# Shaping a minibinder for ribosomal protein uL23

The target is large ribosomal subunit protein uL23 from the Patescibacteria group: MTTLILKKPHLSEKATFLKEKNNAYVFVVDKTANKKTVAQEIKRLYKVEVSDVRIVNLPKKPKNLGKTRGFSAGFKKAIVYIKTGQAINIV

The starting design is a 94-residue minibinder: SEDMEEFARLYDLYMDDFEPRWVARIYVVNEGGHSRAEKRAIRREIRSLQRMSASMKRRLRKLNYDPDDVQPFIDNVDVVDEILEDLLTRLANQ

The two are predicted to dock like this:
């Protein structure tokens, strides 16, 4: 199971009459996700055709920022492109 | 060390400035319906992000710092460069 957390799009009053173009959405996904698993999960959850997925790993936090620890992020971002004319409904 | 401090500065720049801006541009381009003036402003911001990207990669490549941390950072920024070019293309096609 792939964890998907949509980063909420910024909505303006101008955007309320959006045309159905350039359907790109940003998701926070767990570090084990890849293009294939993200595409499959988006298709399953939202019933849309996925035209492309791009994975953006987060930079690792600097090690030893304090003397007592270092750590790295457990999540990454997926930029999900939807077929033109489709959209992901955000509740 | 100086290299550790520079890496931390680059990380902060990415997380606090670069990332919020490139994510926001994805959704701004998604909105569509932009006037010519608005498109010029959006392009200007995307080109600014491209310059910031190049600057961060140059600074990263100069570091004497753990390559297991540096190279993935560079790879991340390279992927964002592709996203920024895609945004310019999508904007032009609106």

The binder lays helices 1 and 3 across the target's strands and loops. At one end of the site, binder Phe7, Tyr11 and Phe73 meet the target stretch from Pro59 to Pro62. In the middle, binder Glu19 pairs with target lysines, and binder Trp22 rests on target Val56 and Ile79. Farther along, binder Tyr27 and Asn30 hydrogen-bond to the target's backbone.

All structures and binding outcomes here are computed predictions, not measurements. Each candidate is made from, and compared with, the working design, meaning the best so far.

## Helix 3 along the strands

Does N76E weaken predicted binding?

Prediction: No, binding is about the same. Binder Asn76 already hydrogen-bonds to the backbone of target Asn57. Glutamate keeps that bond and adds packing and another hydrogen bond with the same residue, to no evident benefit. Asn76 stays.

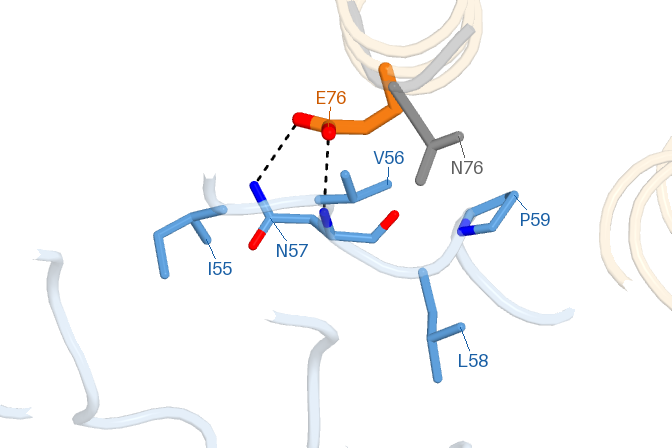
N76E near target Val56, Asn57 and Leu58, with the old side chain gray, the new one orange and target residues blue. Here and below, any dashes link polar atoms that lie close in one sampled model; some don't hold up in repeat predictions, and the text doesn't count them.

If we make I83V, do we lose predicted affinity?

Prediction: No, we gain a great deal. Both side chains touch target Ile79, but the smaller valine may let the helices settle differently. Far away, binder Met4 gains contact with target Pro62, and binder Asp12 forms a salt bridge with target Lys61. I83V joins the working design.

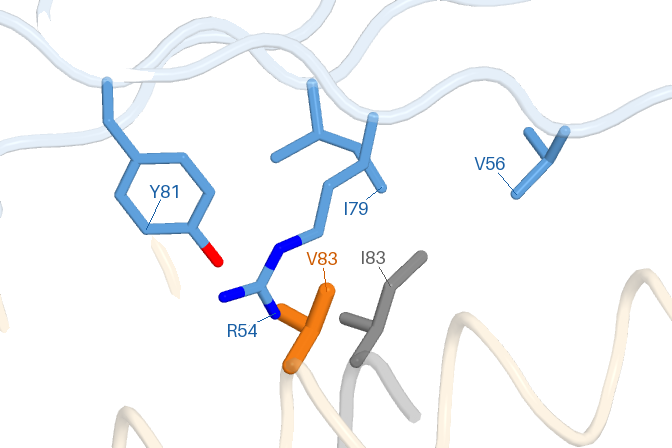
I83V among target Arg54, Val56, Ile79 and Tyr81.

Is it true that E82Q would leave modeled binding unaffected?

Prediction: No, binding would drop. Either residue only grazes target Arg54, but removing the negative charge may cost a longer-range attraction. Binder Val79 also loses contact with that arginine. Glu82 stays.

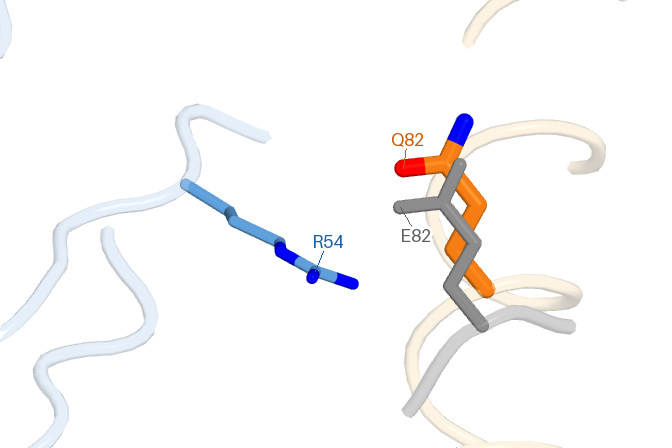
E82Q beside target Arg54.

## The length of helix 1

Does M4E/E19D/V28Y make this a weaker binder in the model?

Prediction: Yes, weaker. Binder position 4 gives up its packing against target Pro62. The shorter Asp19 keeps the salt bridge to target Lys77 but loses the one to Lys7, while binder position 28 has no lasting contact either way. Either loss could matter, and the set is dropped.

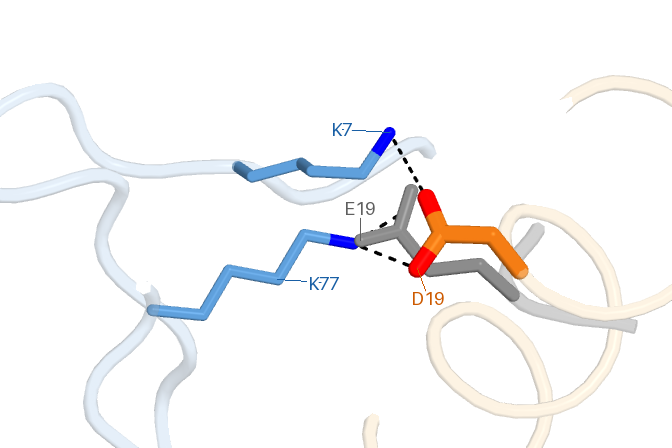
E19D with target Lys7 and Lys77.

If we make F7W/Y11P/E31P, does computed affinity fall?

Prediction: Yes, steeply. In the working design, binder Phe7 covers target Pro62, while binder Tyr11 touches target Leu58 and Lys61 and hydrogen-bonds to the Pro59 backbone. The candidate cannot be placed reliably, so its contacts are unknown. Prolines plausibly disrupt helix 1, though no change is isolated. None is kept.

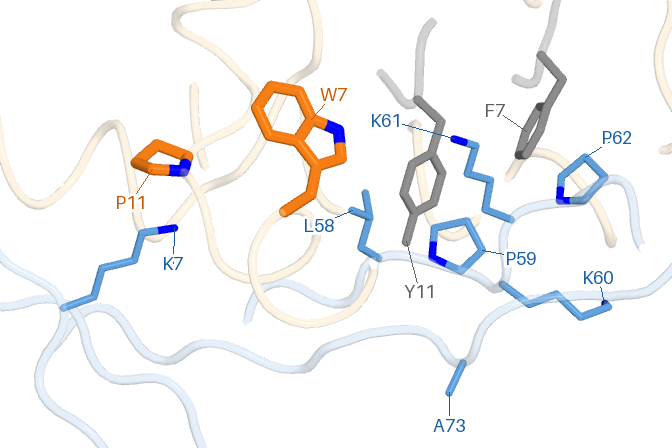
F7W and Y11P, laid onto the working design's pose, near target Leu58 through Pro62.

Would E31T leave predicted binding as it is?

Prediction: No, binding would drop sharply. Binder Glu31 only brushes target Leu11, Thr16 and Phe17, and threonine only brushes target Glu20, so the direct contacts explain little. Threonine's branched side chain suits helices less well, which might account for losses elsewhere, such as binder Asn30 leaving target Phe17. Glu31 stays.

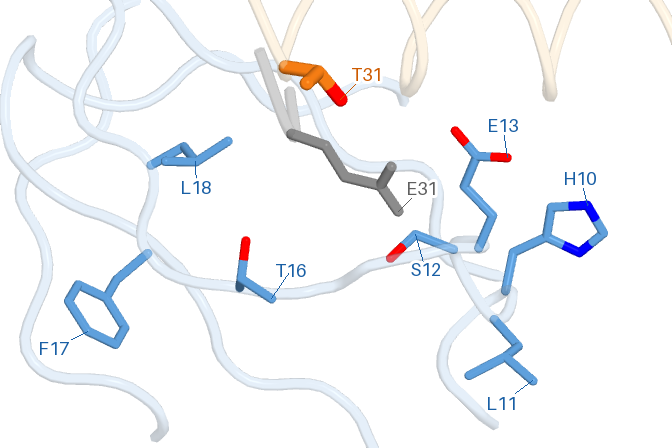
E31T near target Leu11, Thr16 and Phe17.

Is V23F/Y27D/V79Y expected to weaken binding?

Prediction: Yes, greatly. Before the changes, binder Val23 meets target Val26, binder Val79 meets target Arg54 and Val56, and binder Tyr27 hydrogen-bonds to the backbone of target Lys7 and Val26. Afterward, no trustworthy pose emerges. Rings may crowd the valine sites, and aspartate lacks tyrosine's reach, but these effects cannot be separated. The set is rejected.

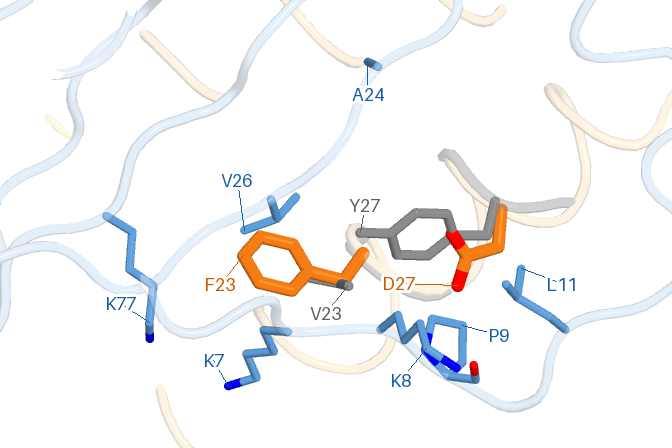
Y27D and V23F, laid onto the working design's pose, near target Lys7, Pro9 and Val26.

If we make A24F, do we lose modeled affinity?

Prediction: Yes, a great deal. Binder Ala24 lightly touches target Pro9, and phenylalanine finds no stable partner. Binder Tyr27 and Asn30 also lose their packing with target Leu11 and Phe17, respectively, suggesting that the ring disturbs its neighbors. Ala24 stays.

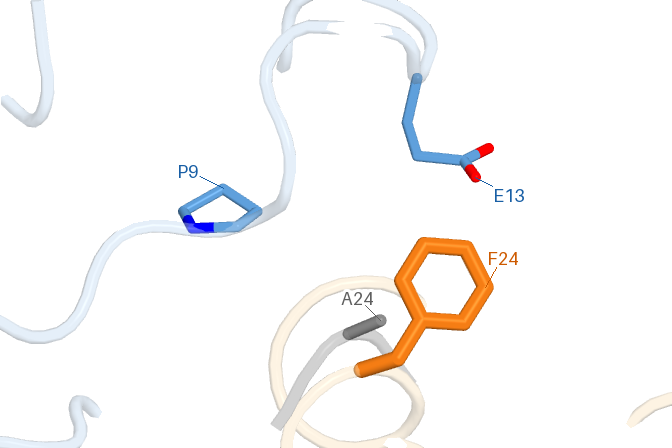
A24F near target Pro9 and Glu13.

Is it true that A8W/Y11Q/Y27V would leave predicted binding unaffected?

Prediction: No, binding would fall steeply. The binder loses two tyrosines that combine packing with bonds to the target's backbone, and gains bulk where Ala8 skims target Lys61 and Pro62. Any of these could contribute, but the resulting pose is too uncertain to interpret. The working design stands.

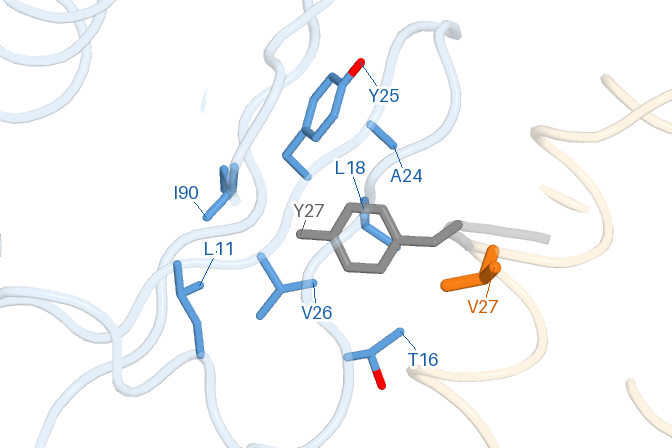
Y27V near target Leu11, Ala24, Tyr25 and Val26.

## Helix 1 near target Leu58 to Leu65

Does Y11W make this a weaker binder in the model?

Prediction: No, a stronger one. Like tyrosine, tryptophan lies against target Leu58 and Lys61 and hydrogen-bonds to the Pro59 backbone. Its broader ring probably covers this patch more fully, and binder Ala8 now rests on target Lys61 too. Y11W is carried forward.

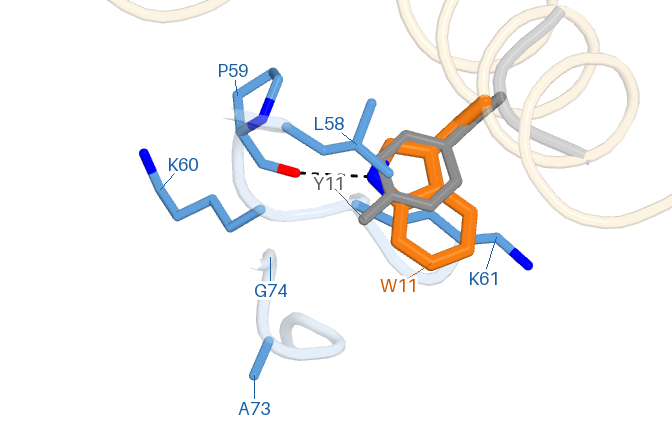
Y11W beside target Leu58, Pro59 and Lys61.

If we make E5R, do we lose predicted affinity?

Prediction: No, affinity is essentially kept. Neither side chain holds a contact with the target, which probably explains why reversing the charge matters so little. Glu5 stays.

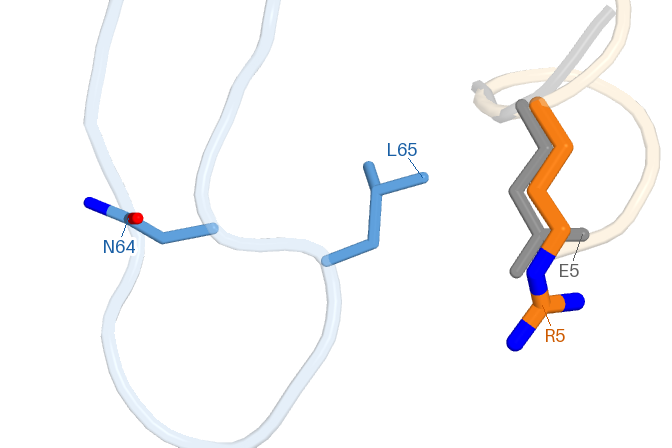
E5R with target Asn64 and Leu65.

## Helix 3 opposite target Arg54 and Val56

Would V79Q leave computed binding unaffected?

Prediction: No, binding would drop sharply. Binder Val79 sits against target Arg54 and Val56. Glutamine keeps Val56 and bonds to the target's Asn57 backbone, but loses Arg54. The pose shifts, and binder Trp11 leaves target Leu58. The new hydrogen bond apparently cannot pay for the disturbed packing, so Val79 stays.

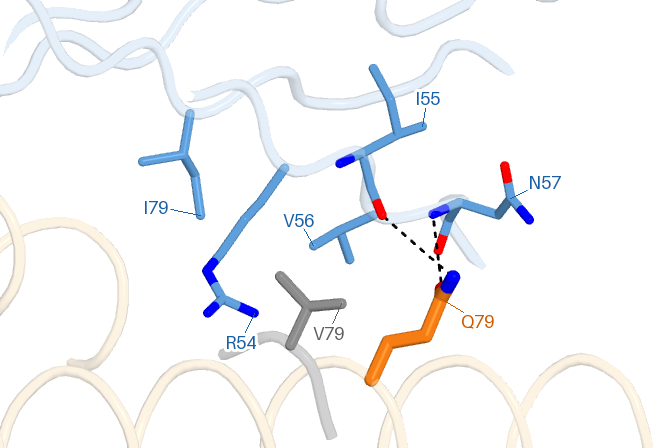
V79Q near target Arg54, Val56 and Asn57.

Does V79I weaken predicted binding?

Prediction: No, binding is about unchanged. Isoleucine preserves valine's contacts with target Arg54 and Val56, consistent with a site that suits branched, nonpolar side chains. The working design keeps valine.

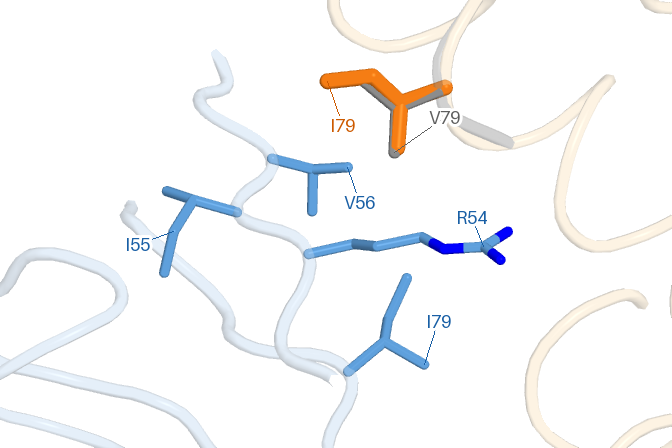
V79I near target Arg54, Val56 and Ile79.

## Both helices around target Leu58 and Pro59

If we make M15V/V29L/V77L, do we lose modeled affinity?

Prediction: No, we gain it. Binder Met15 touches target Leu58 and Phe75, whereas valine touches only Phe75, and binder Glu19 gains packing with target Phe75 and Lys77. Binder positions 29 and 77 make no steady target contact before or after, though leucine may stabilize their helices. No single change can take the credit, and all three are carried forward.

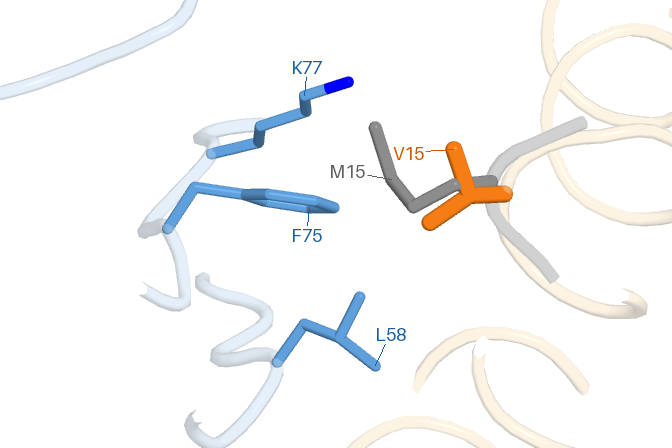
M15V near target Leu58, Phe75 and Lys77.

Is it true that F73L would leave predicted binding unaffected?

Prediction: Yes, essentially unaffected. Binder Phe73 spans target Leu58 and Pro59, while leucine reaches only Pro59. Binder Val15 and Pro72 pick up contacts with those two residues and may compensate. Phe73 stays.

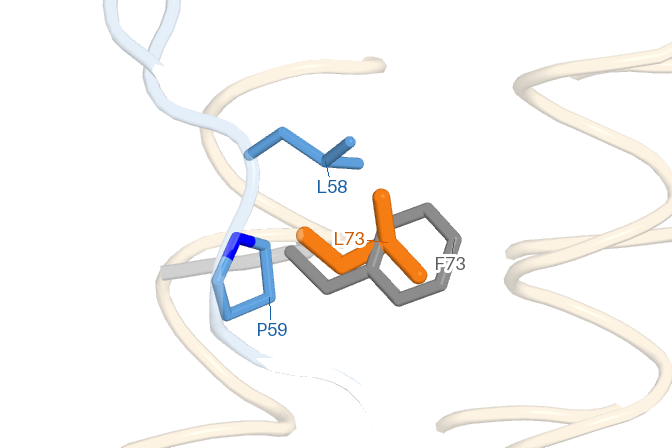
F73L beside target Leu58 and Pro59.

Is F7V expected to make this a weaker binder?

Prediction: Yes, weaker. Valine still touches target Pro62, but a flat aromatic face probably fits a proline ring better. Binder Asp69 also loses contact with target Pro59. Phe7 stays.

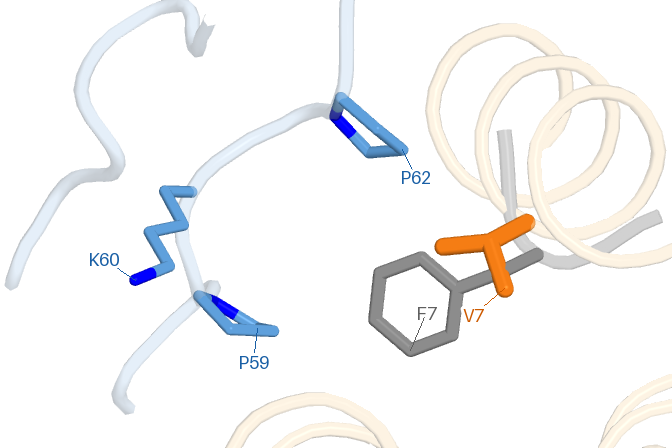
F7V near target Pro59, Lys60 and Pro62.

If we make W11R, do we lose predicted affinity?

Prediction: Yes, affinity falls steeply. Arginine retains tryptophan's partners and adds packing with target Pro59 and Lys60, but binder Val15 and Glu19 lose target Phe75. A flexible, positive side chain beside target Lys60 and Lys61 is probably a poor substitute for a rigid, neutral ring. Trp11 stays.

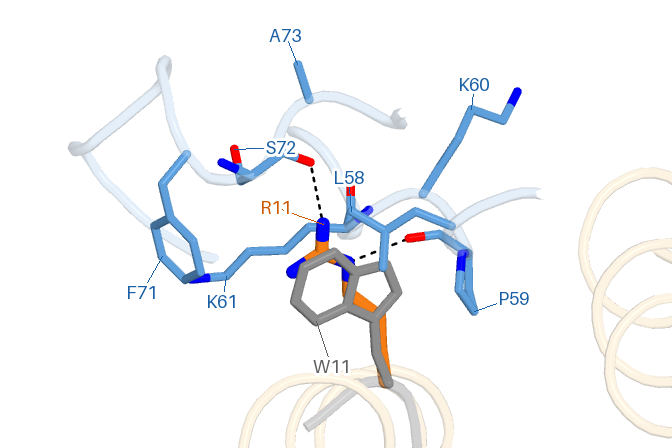
W11R among target Leu58, Pro59, Lys60 and Lys61.

## The whole interface

The best design overall carries Y11W/M15V/V29L/V77L/I83V and is predicted to bind far better than the start: SEDMEEFARLWDLYVDDFEPRWVARIYVLNEGGHSRAEKRAIRREIRSLQRMSASMKRRLRKLNYDPDDVQPFIDNLDVVDEVLEDLLTRLANQ

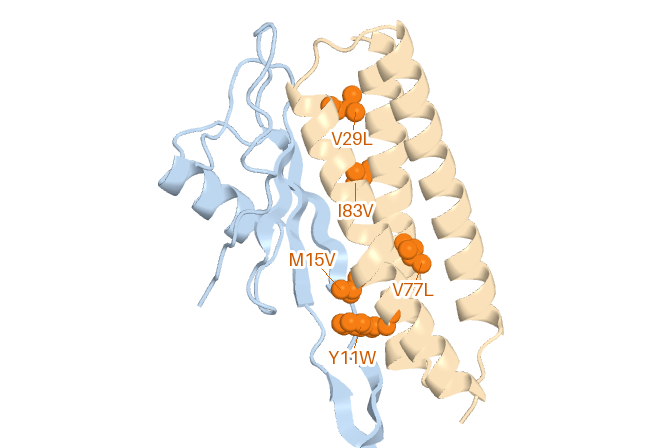
The final complex, with the target pale blue, the binder pale orange and side chains that differ from the start as orange spheres.

Along target Leu58 to Pro62, the predictions favor aromatic binder residues: phenylalanine at 7 and tryptophan at 11, which both packs and bonds to the backbone. Binder position 73 accepts leucine about as well as phenylalanine. Acidic partners suit the target's lysines, with binder Asp12, Glu19 and Asp69 pairing with target Lys61, Lys77 and Lys60, respectively. Glutamate is also preferred to glutamine at binder position 82, near target Arg54.

Over the strands, the predictions favor compact nonpolar side chains on the binder: valine at 83 and valine or isoleucine at 79. Binder Tyr27, Asn30 and Asn76 supply hydrogen bonds to the target's backbone, although Tyr27 is only changed alongside other residues and Asn30 is never varied. Binder Val15, Leu29 and Leu77 are favored as a group.

On the binder, the predictions argue against arginine at 11, glutamine at 79, a bulky ring at 24, threonine at 31 and, less certainly, prolines in helix 1. Added contacts alone are a poor guide here, since the shape and charge of each side chain appear to matter more.